The target is the inhibitor of trypsin and Hageman factor.

Its sequence: SSCPGKSSWPHLVGVGGSVAKAIIERQNPNVKAVILEEGTPVTKDFRCNRVRIWVNKRGLVVSPPRIG

Our starting minibinder: MEELFRRLVRRVARLAERRGVASSSDAERLARRIVDEIERNYGEEFREIARRMRFSRARFEREWARVVMALAMDIVDEMLEEQRRRQ

Predicted structure:
Amino acid sequence: SSCPGKSSWPHLVGVGGSVAKAIIERQNPNVKAVILEEGTPVTKDFRCNRVRIWVNKRGLVVSPPRIG
Amino acid sequence: MEELFRRLVRRVARLAERRGVASSSDAERLARRIVDEIERNYGEEFREIARRMRFSRARFEREWARVVMALAMDIVDEMLEEQRRRQ
């Protein structure tokens, strides 16, 4: 199903997690972005109001953030 | 900061030219508009994050450059989509 607004941020790989969160939430005000270190266990559900931002140990985004 | 601004304008100008959204004669002017828009929309929030996280000057410049280039690519992608719609 389609979620309202921008749903993917492929150009943010390599950006710091906190900065990526700020950009994502500004570009789609319907989502809350959550910063997670690689390997953090998460639920397997889908939500239109959530973007998970996966970061490495240096805090840099490692994969394209998207709604889910 | 003015030195970083000029470097970013040059990088965005090269991006715009390579992608075909601007001629070499217009690329710098377009790039200045893009970087200015990004600064207006994200600059204060980025500086607050950088202060809170105690970025060094070198880290500040690297992180800001990554932000500007990421957002500039989004803007350029939108311009290319507009070009396609006009054809």

Every structure and binding outcome here is computed, and nothing has been measured.

The first variant we model is M73I, and it appears to impair binding to the target. M73, on the binder's third helix, rests against H11 in a target loop, and isoleucine does too. The contacts don't explain the loss, though flexible methionine may fit the histidine ring better than a shorter, branched side chain. The starting design remains the incumbent, our best so far.

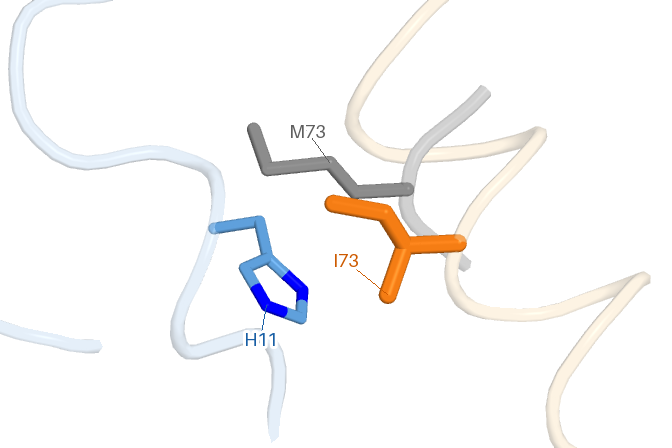
M73I beside target H11, with the old side chain in gray, the new one in orange and the target residue in blue. Dashes in these pictures mark polar contacts in a single prediction; the discussion ignores those that don't recur across predictions.

With E63Q/D74S, predicted affinity shows no real departure from the incumbent. On helix 3, E63 hydrogen-bonds to the backbone of target G16. Glutamine bonds to the backbones of both G14 and G16 and lies against V15, while binder R66 gains packing against G14. Serine at 74, however, gives up a salt bridge to target K6. A gain and a loss may be cancelling, and we keep neither mutation.

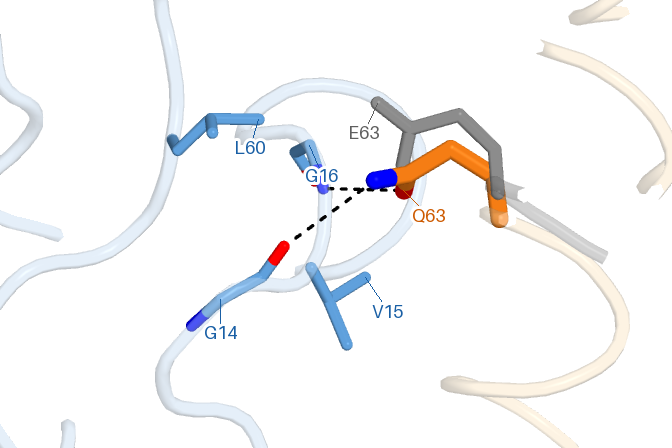
E63Q with target G14, V15, G16 and L60.

Following Y42H, predicted binding is sharply reduced. Y42, on helix 2, lies across I23 and R26 of the target's helix and hydrogen-bonds to Q27. The histidine variant cannot be placed reliably on the target, so we have no new contacts to compare. Presumably its smaller, more polar ring cannot replace tyrosine's surface and reach.

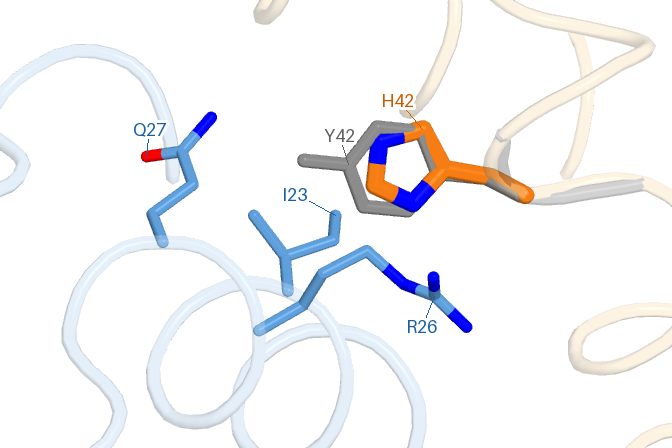
Y42H laid onto the earlier design's pose, with target I23, R26 and Q27.

Relative to the incumbent, Y42Q/M53N makes the modeled interaction far weaker. The tyrosine is gone again, along with a helix 2 methionine that only grazes target S18, and again the binding geometry is uncertain. We can't separate the mutations, but the previous variant makes the missing tyrosine the likelier cause.

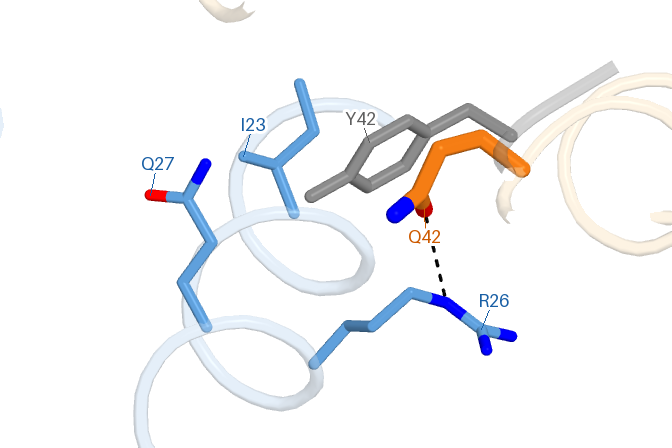
Y42Q with target I23, R26 and Q27.

Under M53E/F60L, predicted affinity goes up. Where methionine brushed target S18, glutamate now forms a hydrogen bond, a natural pairing of carboxylate and hydroxyl. Binder position 60, on helix 3, makes no lasting target contact with either side chain, and binder D74 picks up packing against H11. The new bond is a plausible cause, although neither mutation is tested alone. Both go into the new incumbent.

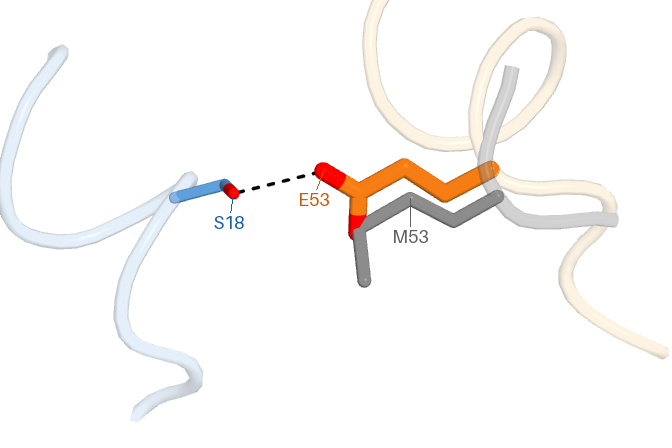
M53E with target S18.

For the E81A variant, computed affinity holds steady. Neither glutamate nor alanine engages the target from this spot late in helix 3. Elsewhere, binder F55 meets target V19, while binder D74 and D77 lose their contacts with H11, with no evident net effect. E81 stays.

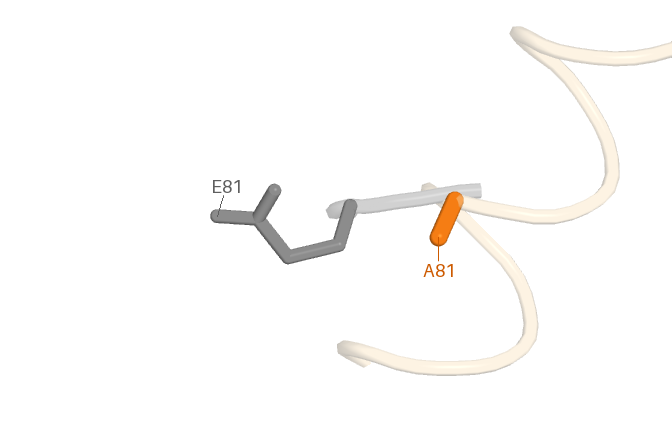
E81A, with no target residue near enough to draw.

Next we model A16L/E63F, which appears to impair binding severely. Position 16, on binder helix 1, has no stable target contact before or after. Phenylalanine at 63 loses the hydrogen bond to the backbone of target G16 and finds nothing in its place, and binder V67 comes off target I23. A bulky nonpolar ring probably suits that loop poorly, though the larger leucine could also disturb the binder's own fold.

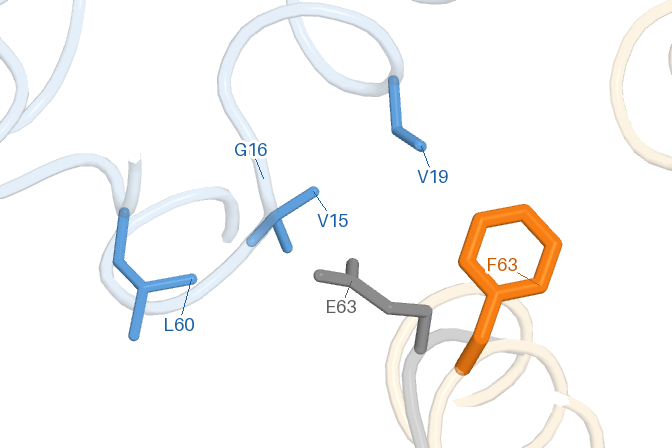
E63F with target V15, G16, V19 and L60.

D77E brings no appreciable departure from the incumbent's predicted affinity. The aspartate on helix 3 hydrogen-bonds to target H11, whereas the longer glutamate finds no steady partner. Binder D74 also stops packing against H11, and R66 settles against target G14. The bond from position 77 therefore looks dispensable, but with nothing gained we keep aspartate.

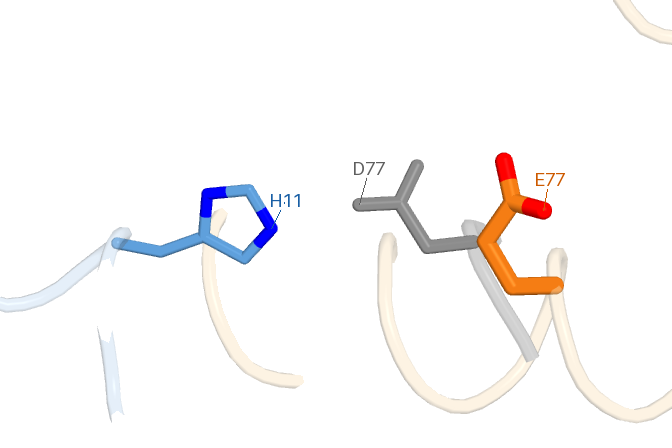
D77E with target H11.

Following L60Y in the binder, modeled binding is essentially unaltered. Tyrosine, like leucine, makes no persistent contact with the target here. The salt bridge from binder E45 to target R26 disappears at no apparent cost, and the incumbent stands.

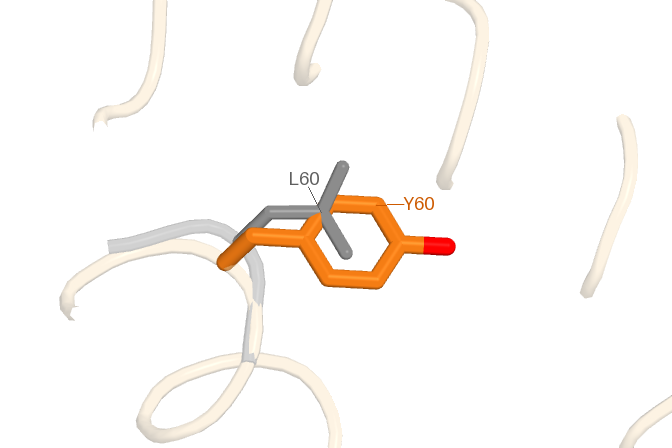
Binder L60Y, with no target residue within drawing range.

Relative to the incumbent, I49Y makes the predicted interaction weaker. From helix 2, either side chain sits against target S18 and V19, but the surroundings change. Binder E53 loses its bond to S18, and E45 its salt bridge to R26. Binder N41 trades its backbone bond for other contacts with R26, and R66 gains packing against G14. The larger ring may be nudging helix 2 out of its favored position, and isoleucine stays.

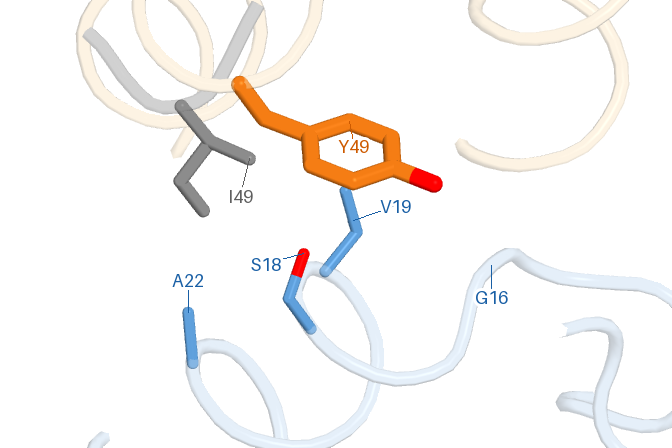
I49Y with target G16, S18, V19 and A22.

Under E45I, computed affinity goes up. The glutamate on helix 2 leans on target A22 and forms a salt bridge with R26, while isoleucine only skims them in this model. So the contacts don't account for the gain. One possibility is that stripping water from the charge costs more than the salt bridge repays, making a nonpolar neighbor preferable for A22. We carry I45 forward.

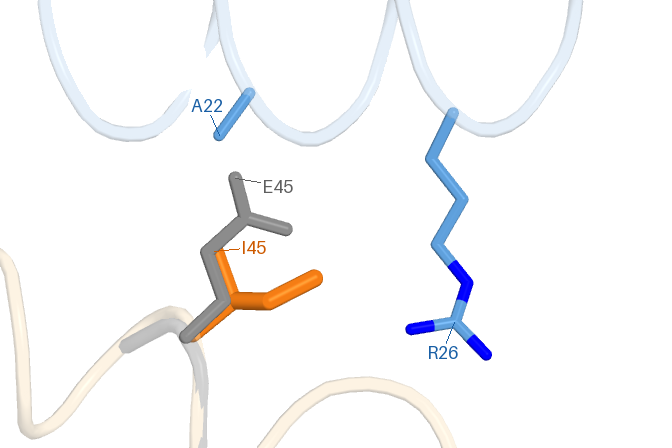
E45I with target A22 and R26.

For the A70L variant, predicted affinity declines. Alanine on helix 3 sits against target H11, and leucine reaches L12 as well. Binder R66 gains a hydrogen bond to the backbone of target V13, while D77 loses its bond to H11. We have seen that bond go without penalty, so crowding against the loop seems the better explanation. We keep alanine.

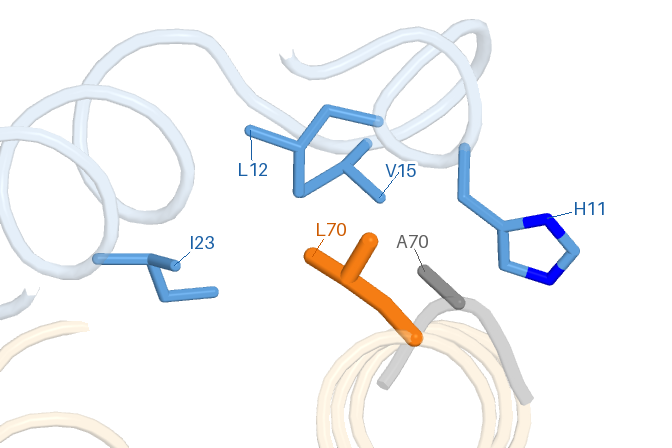
A70L with target H11, L12, V15 and I23.

Now we model L71Y, and it appears to impair binding greatly. Leucine on helix 3 lightly touches target I23 and Q27. Tyrosine instead packs against H11 and hydrogen-bonds to it, and the binder shifts on the target. Binder E48, I49 and F55 gain contacts with target R26, A22 and V19, respectively. But Y42 no longer lies against I23 and R26, and N41 loses its backbone bond to R26. The new contacts apparently cannot make up for unseating Y42.

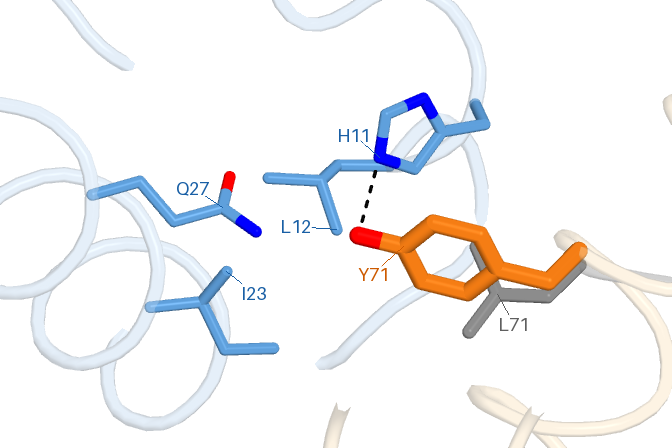
L71Y with target H11, L12, I23 and Q27, the old binder laid onto the new pose.

With E39Q/N41R, expected affinity stays level with the incumbent. Both positions are on helix 2, and 39 has no regular target partner in either form. Position 41 bonds to target R26 through the backbone, which arginine does just as asparagine did. That may be why the swap matters so little. Neither mutation is kept.

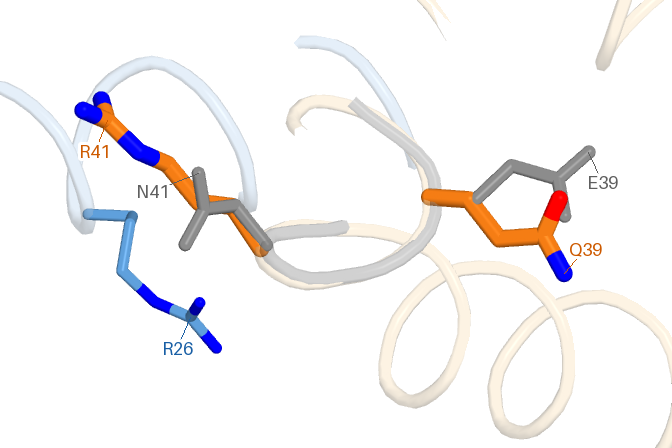
N41R and E39Q with target R26.

Following E63Q alone, predicted binding is enhanced. Glutamate bonded only to the backbone of target G16, whereas glutamine also bonds to that of G14 and nestles against V15. Its amide can both donate and accept hydrogen bonds, which should suit an exposed loop backbone. This suggests that D74S masked a benefit in the earlier pair, though the binder has changed since then. Q63 joins the incumbent.

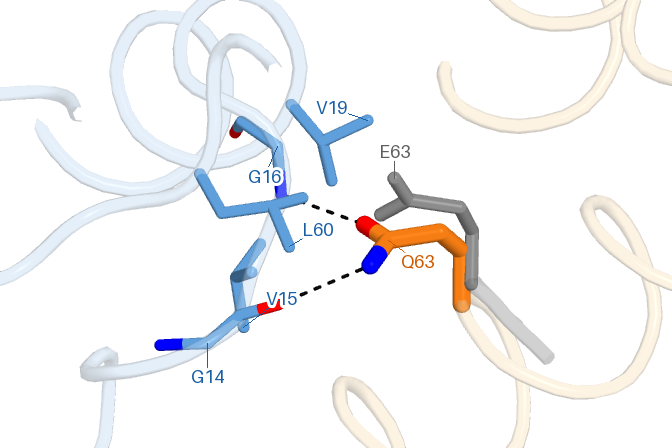
E63Q with target G14, V15, G16, V19 and L60.

Relative to that incumbent, N41W/Q63M makes the modeled interaction weaker. Tryptophan preserves the backbone bond to target R26. Methionine lies against target V15 and G16 but loses glutamine's hydrogen bonds, and binder R66 slips off G14. The missing bonds are the likelier cause, although we can't rule out the tryptophan.

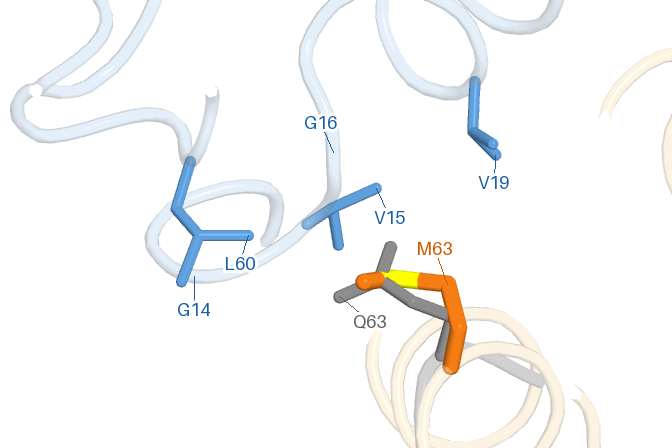
Q63M with target G14, V15, G16, V19 and L60.

The best design of the series, then, carries E45I/M53E/F60L/E63Q. It is predicted to bind far better than the start, and its interface is modeled with confidence.

Its sequence: MEELFRRLVRRVARLAERRGVASSSDAERLARRIVDEIERNYGEIFREIARRERFSRARLERQWARVVMALAMDIVDEMLEEQRRRQ

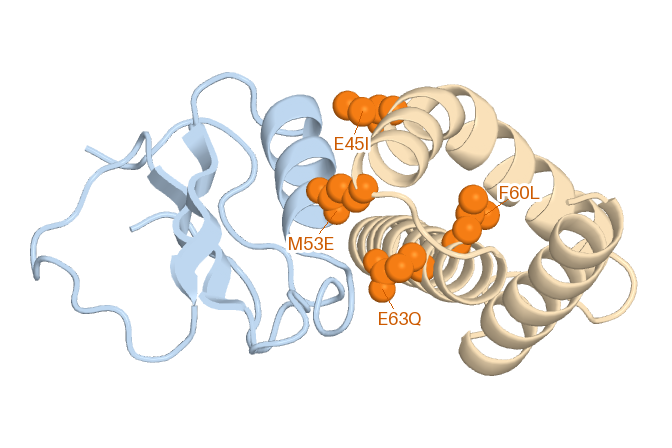
The whole final complex, with the target in pale blue, the binder in pale orange and side chains that differ from the start as orange spheres.

So what does this target want from a binder? Along its helix, the predictions favor tyrosine at binder position 42, covering target I23 and R26 and bonding to Q27. Around it they favor nonpolar side chains: in the final model, binder I45 meets A22, F46 and I49 meet V19, and V67 meets I23. Glutamate at 53 offers target S18 a hydrogen bond, though its benefit is seen only together with F60L.

At the target's loops, the predictions favor glutamine at binder position 63 for the backbones of G14 and G16, and a small alanine at 70 and a flexible methionine at 73 against H11. The salt bridge from binder D74 to target K6 is probably worth keeping. Binder positions 39, 41, 60, 77 and 81 look more forgiving.

The predictions argue against replacing Y42, putting a nonpolar side chain at 63, or adding bulk at 49, 70 or 71, even when the larger residue brings new contacts.